Substitutions in a minibinder against an amino acid ABC transporter substrate-binding protein

The target was an amino acid ABC transporter substrate-binding protein from Alphaproteobacteria, possibly a single domain of it.

Target sequence: MKKLKKYFFWLVFTAFSLCVLNPLQAADYKVAVTLSSVPFSYKNDQGQLVGFNVDIAQEICKRLKVSCEIIPIRFSNILTKVHQAEIDFALSNMLKTPERLAKAAFTIPYWRSTSSFVGPVEYSFGSIKRVIATEKICAVQTSRQLGYLQNKSIADERLVVTKTGNDTIAAMKEGRCTLYLLPTMQSFSFLQSDAGRGYGYLGKPIFDKGLGGDVHMIVRPDRPELLKQINDVLKSIIEDGTHNEITKRYFPIGIL

Starting minibinder sequence: MKEKEKKKLKKVLKKALKEQKEEGFVPSNEQEIKIDDKTIVVWLYKLKGKREATVWIDDDDDDPFVSYEMTDDVDSDADIIVDALLP

Backbone model:
């Protein structure tokens, strides 16, 4: 009895030690968000990845009962990485196009976007045609906004191509361009900040010409069951009001 | 002709500015004003402690516009916006 109690205690201690040694496991999914895209995906003052798209991604993964690694990636790289199955799905504010549909599956929409010019308020009494004819303009590499500007016969030396939305805003503030074209809501947080003083939206928000519409998540094309699971969860997030709760954290207005 | 257009826009703009609520996502289609052969669009939005108006003539070639930081004097704001857009 004393010898058996000693082995039982030793076995319990050994089993407890093995339970404390948790194996490190890779996440079930890799999820991309756009690098430096305030307020959708960005690092806060504490270096933490936060934003509307981060919170939606976390809610999807929670409802799927899976672990996710959420990775900030430059917009220009996201479609390729999803296509190559290096990333399982992405929340990158992507509009649907035939070229993108050839490379990735698209979810149901989870918000609606426009694009807006932003610049110094001294252009408040002019026209976009006049500004486009003479000024340097910033846009993000591989974006629909850059494609739109390229179709306006703007000289290449007047198009300043940037890597992220935050780089675009910084480029304008540094004088590398006079104005920029980004998604409307991406500029809203900047314009509300002290750094946005003296700047404003210039002219109409643009819905057409590929600059507006329904915004989707993209999913690796070889996993149609993952697409279905994400769509089902996204429907529940919208219908039970959780989408609205998340929206109110980042926007003073509704986005759906 | 121009004074008639200004009077119409001023009346509609003053009403919109007085009744402004927080702007929804993509508000421009809700505030179109037809004045003769022109479509004038009013977009009102709220920025940190400020109200902003962006007003444009929907023109395929030029899209003339004004962006204006609103005050508490809606009548004065409306006059300034109309005079800037329809000189």
């Amino acid at each position: 009895m004393k010898k058996l109690k000693k082995y039982f205690f030793w076995l319990v201690f050994t089993a407890f030690s093995l339970c404390v040694l948790n194996p490190l496991q890779a996440a079930d999914y890799k999820v991309a968000v756009t690098l430096s895209s305030v307020p959708f995906s960005y690092k806060n003052d504490q270096g933490q990845l936060v934003g509307f798209n981060v919170d939606i991604a976390q809610e999807i993964c929670k409802r799927l009962k899976v672990s996710c690694e959420i990775i900030p990636i430059r917009f220009s790289n996201i479609l390729t990485k999803v296509h190559q199955a290096e990333i399982d799905f992405a929340l990158s504010n992507m509009l649907k196009t035939p070229e993108r549909l050839a490379k990735a599956a698209f979810t149901i929409p989870y918000w609606r976007s426009t694009s807006s010019f932003v610049g110094p308020v001294e252009y408040s009494f002019g026209s976009i045609k006049r500004v486009i004819a003479t000024e340097k303009i910033c846009a993000v590499q591989t974006s629909r906004q850059l494609g739109y500007l390229q179709n306006k016969s703007i000289a290449d030396e007047r198009l300043v191509v940037t890597k992220t939305g935050n780089d675009t805003i910084a480029a304008m503030k540094e004088g590398r361009c006079t104005l920029y074209l980004l998604p409307t809501m991406q500029s809203f947080s900047f314009l509300q900040s002290d750094a946005g003083r003296g700047y404003g939206y210039l002219g109409k928000p643009i819905f057409d010409k590929g600059l507006g519409g329904d915004v989707h998540m993209i999913v690796r094309p070889d996993r149609p069951e993952l697409l279905k699971q994400i769509n089902d969860v996204l429907k529940s997030i919208i219908e039970d009001g959780t989408h609205n709760e998340i929206t109110k954290r980042y926007f003073p207005i509704g986005i759906l | 002709m121009k004074e008639k257009e200004k009077k119409k826009l001023k009346k509609v703009l003053k009403k919109a500015l007085k009744e402004q609520k927080e702007e929804g996502f993509v508000p421009s289609n809700e505030q179109e004003i037809k004045i003769d052969d022109k479509t004038i669009v009013v977009w009102l939005y709220k920025l940190k402690g400020k109200r902003e108006a962006t007003v444009w003539i929907d023109d395929d070639d030029d899209d003339p516009f004004v962006s204006y930081e609103m005050t508490d004097d809606v009548d004065s704001d409306a006059d300034i916006i109309v005079d800037a857009l329809l000189p």

All structures and binding outcomes described here were computed, and none was measured.

(1) The first design changed binder Asp61, a loop residue that only grazed target Lys129, to Glu. The result was a predicted gain in binding, and this design became the parent, the best so far and the basis for further substitutions. Glu61 made a backbone hydrogen bond to Lys129, and binder Asp62 added one to target Ser127. The longer acid may have settled the loop against the target while keeping a negative charge near the lysine.

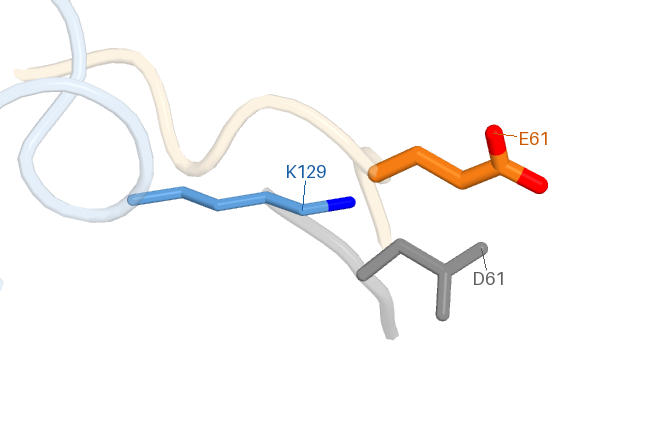
Asp61 to Glu beside target Lys129, with the old side chain in gray, the new one in orange and target residues in blue. Only one of the repeated predictions is pictured each time, with dashes for its possible hydrogen bonds; only those that persist from model to model count as bonds in the text.

(2) Two binder substitutions came together, Phe25 to Tyr and Trp43 to Ala. In this parent, the loop residue Phe25 had no stable contact, while Trp43, on the second strand, lay against target Thr184, Tyr201 and Pro205. A large predicted loss followed. The binder shifted, Tyr25 packed and hydrogen-bonded with target Lys248, and Ala43 held no lasting contact. Removing the broad indole ring was a plausible cause, although the two substitutions could not be separated here.

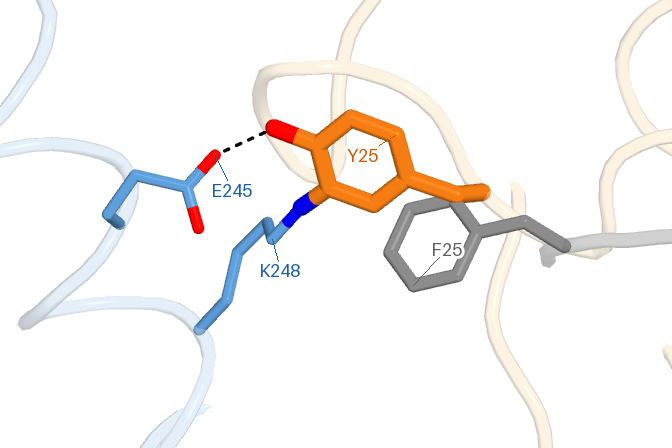
Phe25 to Tyr, shown with target Glu245 and Lys248.

(3) Binder Phe65, on the fourth strand, was changed to Met. It had nestled among target residues Tyr123 to Ile128, Leu202 and Gly203, with a backbone-to-backbone hydrogen bond to Gly126. The design showed a predicted loss. In a shifted pose, Met65 lay against Tyr201, Gly203 and Pro205, and the bond to Gly126 was gone. A flat, rigid ring probably filled this site and held the strand in place better than a flexible chain could.

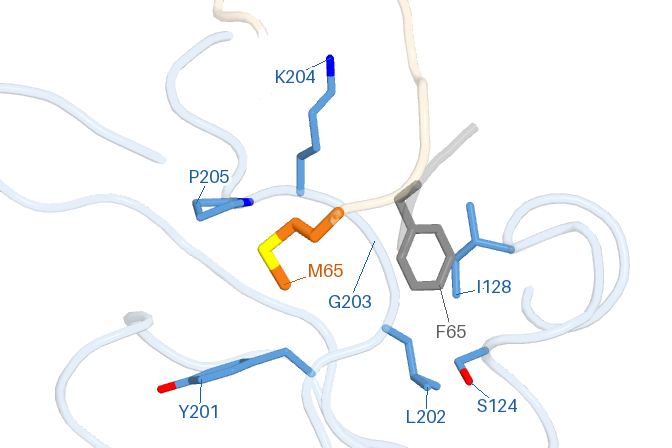
Phe65 to Met, with target Ser124, Ile128 and Tyr201 to Pro205.

(4) On the binder's second strand, Leu47, which rested against target Leu191 and Gln192, became Asn. The predicted loss was large, and no reliable binding pose emerged. There were thus no new contacts to interpret, but a polar amide would probably have been a poor partner for the nonpolar surface that leucine covered on this target helix.

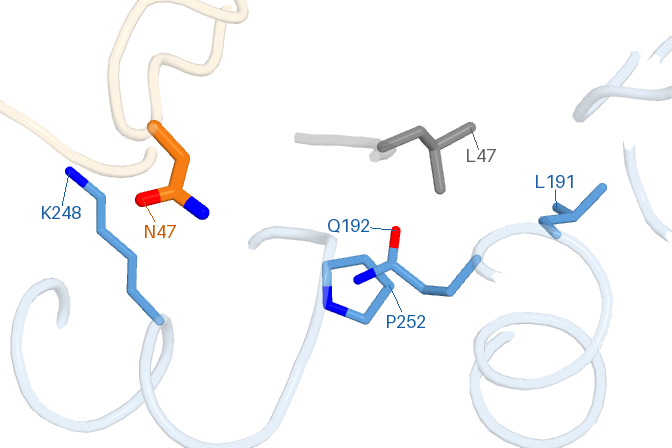
Leu47 to Asn, with target Leu191, Gln192, Lys248 and Pro252.

(5) The next design changed binder Glu61, with its backbone hydrogen bond to target Lys129, to Trp. This brought a large predicted loss, and the binder could not be placed with confidence. Both acids had been accommodated here, which suggested that the loop could not accept the bulk of an indole, needed the negative charge, or both.

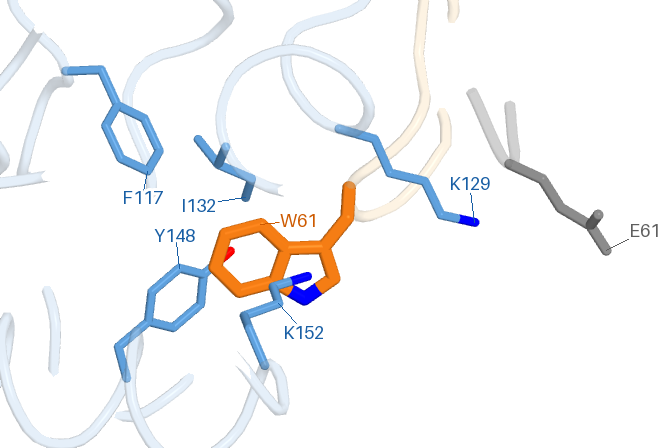
Glu61 to Trp, with target Phe117, Lys129, Ile132, Tyr148 and Lys152.

(6) Val12 to Lys and Lys48 to Arg were introduced into the binder together. Val12, in the first helix, had no regular contact with the target. Lys48, in a loop, hydrogen-bonded to the backbone of target Leu191, made a backbone hydrogen bond to Gln192 and packed against that residue. The pair gave a predicted gain and was carried forward in the new parent. Lys12 stayed clear of the interface, whereas Arg48 kept the lysine's interactions and also lay against target Arg197, despite their like charges. Binder Lys46 gained a backbone hydrogen bond to Gln192, and binder Pro27 met target Thr114. The broader guanidinium group may have improved the fit, but neither substitution was tested alone.

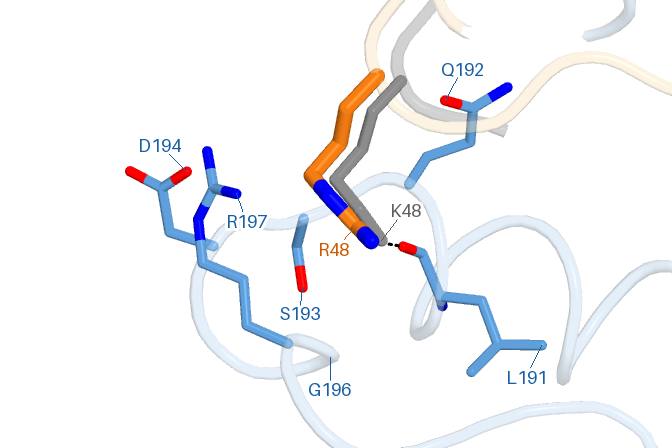
Lys48 to Arg, with target Leu191, Gln192 and Arg197 among the surrounding residues.

(7) Binder Trp43, still against target Thr184, Tyr201 and Pro205, was changed to Ser. On its own, this substitution produced a large predicted loss. Ser43 made no persistent contact, and the binder moved, bringing its Tyr45 onto target Pro252 and Ile253. Much the same had happened with Ala43, so a small side chain, polar or not, seemed unable to replace the ring across this largely nonpolar patch.

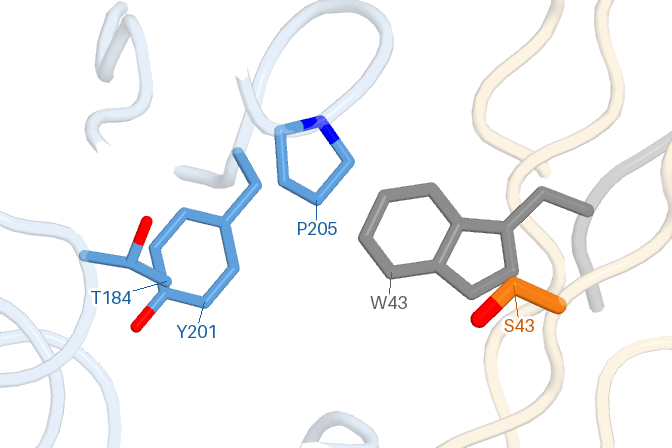
Trp43 to Ser, with target Thr184, Tyr201 and Pro205.

(8) Binder Arg48 became Tyr. The arginine had hydrogen-bonded with target Leu191 and Gln192 and packed against Gln192 and Arg197. The outcome was a predicted loss. Tyr48 kept the Gln192 and Arg197 contacts, reached Ser193 and hydrogen-bonded to Asp194, but lacked the bond to the Leu191 backbone. Lysine and arginine had both supplied that bond, which may have mattered more than the added contacts or the relief of charge repulsion.

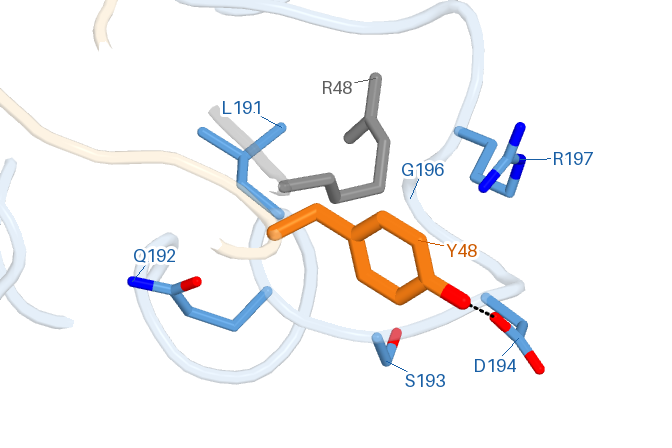
Arg48 to Tyr, with target Leu191 to Asp194, Gly196 and Arg197.

(9) In the binder's second helix, Asp79, which had no sustained contact with the target, was changed to Ser. A predicted gain made this design the new parent. Ser79 also stayed off the target. Elsewhere, binder Tyr68 came against target Phe125 and binder Val26 against Pro205, while Phe65 and Pro27 lost their respective contacts with those residues and Glu61 lost its bond to Lys129. These exchanges did not clearly explain the gain, which was presumably indirect.

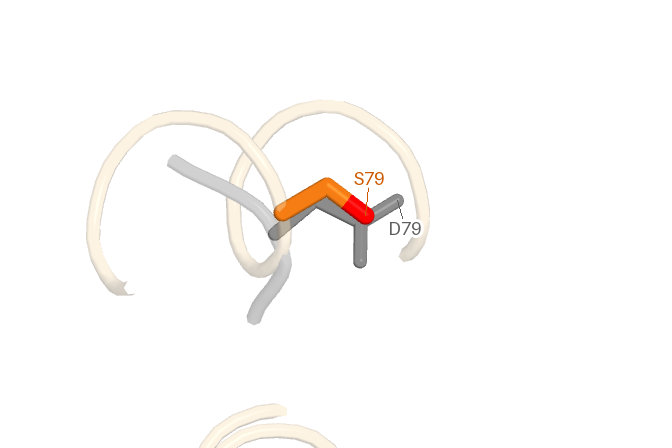
Asp79 to Ser, with no target residue near enough to be drawn.

(10) Binder Phe25, which by now lay against target Arg112, Ser113, Thr114 and Ile255, was changed to Met. The prediction was a loss. Met25 settled instead on Met185, Phe188 and Ile253. Although these were suitable nonpolar partners, the aromatic ring apparently served better at the site it had occupied in the parent.

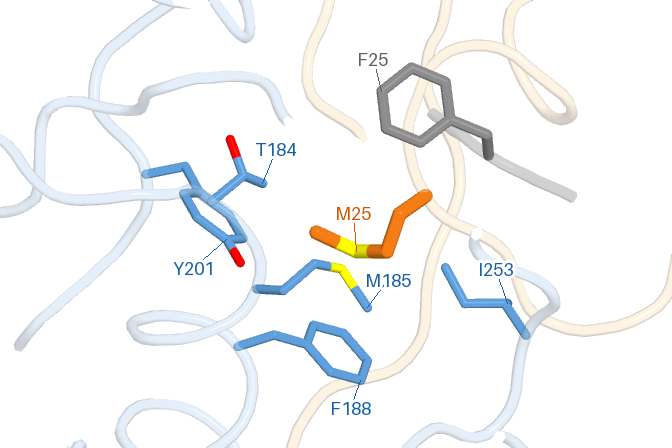
Phe25 to Met, with target Thr184, Met185, Phe188, Tyr201 and Ile253.

(11) The charge of a binder loop residue was reversed by changing Glu30, which just brushed target Pro205, to Lys. This too gave a predicted loss. Lys30 found no stable partner, and Phe65 replaced Tyr68 as a binder contact of target Phe125. The contacts offered little explanation, though a positive charge may have been unwelcome in the region of target Lys204.

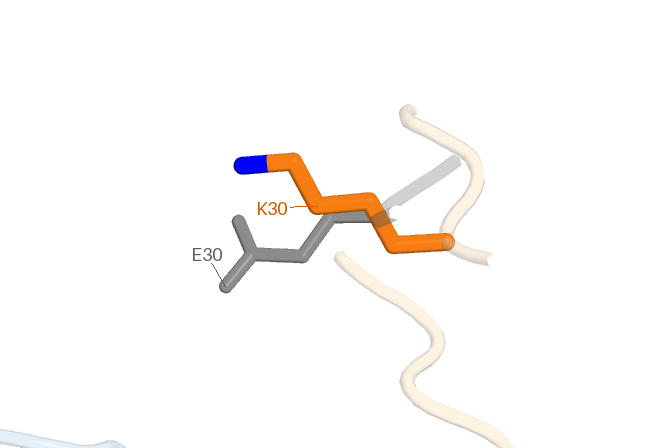
Glu30 to Lys, with no target residue close enough to appear.

(12) Binder Ser67, on the fourth strand, became Gln. The serine had paired backbone to backbone with target Ser124 and hydrogen-bonded to the backbone of Tyr201. A predicted loss resulted. Gln67 lost both interactions and touched Val121 instead, while its neighbours Val66 and Tyr68 came away from target Phe125. The longer side chain probably could not fit where the small hydroxyl had, and so disturbed the strand pairing.

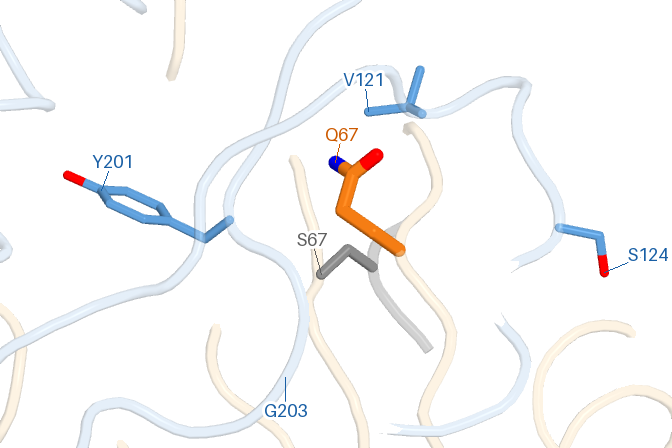
Ser67 to Gln, with target Val121, Ser124, Tyr201 and Gly203.

(13) Adjacent binder residues were changed together, Leu47 to Phe and Arg48 to Gly. Leu47 had packed against target Phe188, Leu191 and Gln192, and Arg48 had engaged Leu191, Gln192 and Arg197. The design suffered a large predicted loss and yielded no dependable pose. The ring may have crowded the target helix, or the glycine may have loosened the loop and removed its side-chain bond, but their shares could not be assigned.

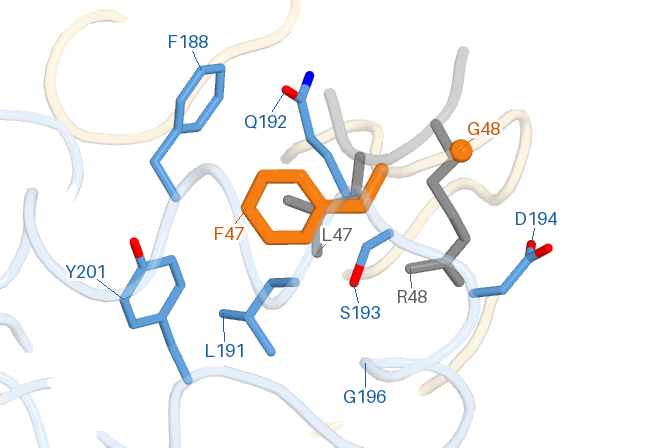
Leu47 to Phe and Arg48 to Gly, with target Phe188, Leu191, Gln192 and nearby residues.

(14) Glu23 to Gln was combined with Leu47 to Met. In the parent, the binder's loop residue Glu23 rested on target Pro252, and Leu47 on Phe188, Leu191 and Gln192. There was a large predicted loss. Met47 kept the same partners, but Gln23 left Pro252, the pose shifted, and the binder's Val26, Asp63 and Tyr68 lost contacts. Either the missing charge or the replacement of a branched side chain by a more flexible one could have been responsible.

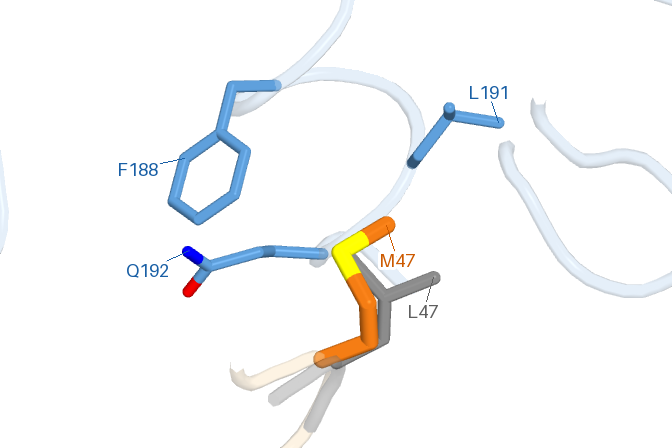
Leu47 to Met, with target Phe188, Leu191 and Gln192.

The best design overall was the ninth, which carried Val12 to Lys, Lys48 to Arg, Asp61 to Glu and Asp79 to Ser. It represented a large predicted gain over the starting minibinder, with a confidently modelled interface.

Final sequence: MKEKEKKKLKKKLKKALKEQKEEGFVPSNEQEIKIDDKTIVVWLYKLRGKREATVWIDDDEDDPFVSYEMTDDVDSDASIIVDALLP

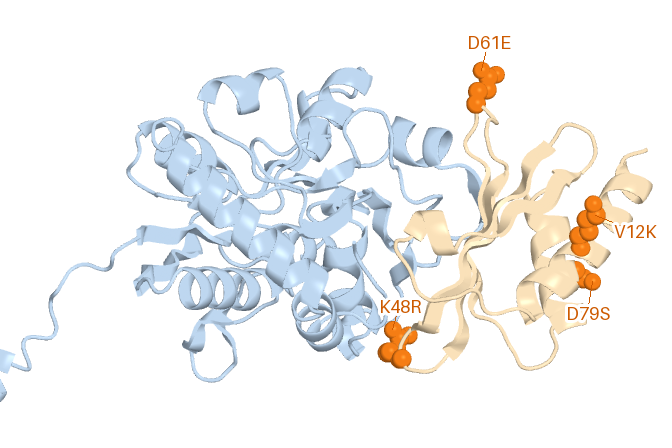
The final complex, with the target in pale blue, the binder in pale orange and the side chains that differ from the start as orange spheres.

The predictions favored a binder that covered the target's nonpolar patches and satisfied its exposed backbone. On the binder's second strand, this meant a large aromatic at position 43, against target Thr184, Tyr201 and Pro205, and leucine at 47, against Phe188, Leu191 and Gln192. On the fourth strand, it meant phenylalanine at 65 and a small hydroxyl at 67, supporting backbone pairing with target Gly126 and Ser124. In the loops, the preferred residues were phenylalanine at 25, glutamate at 30 and 61, and a long basic side chain at 48 able to reach the target's Leu191 backbone. Away from the interface, serine was preferred to aspartate at 79.

The predictions argued most strongly against small residues at 43, asparagine at 47 and tryptophan at 61. They also disfavored methionine at 25 or 65, lysine at 30, tyrosine at 48 and glutamine at 67. Phenylalanine and methionine at 47 remained suspect, having been tried only alongside other substitutions.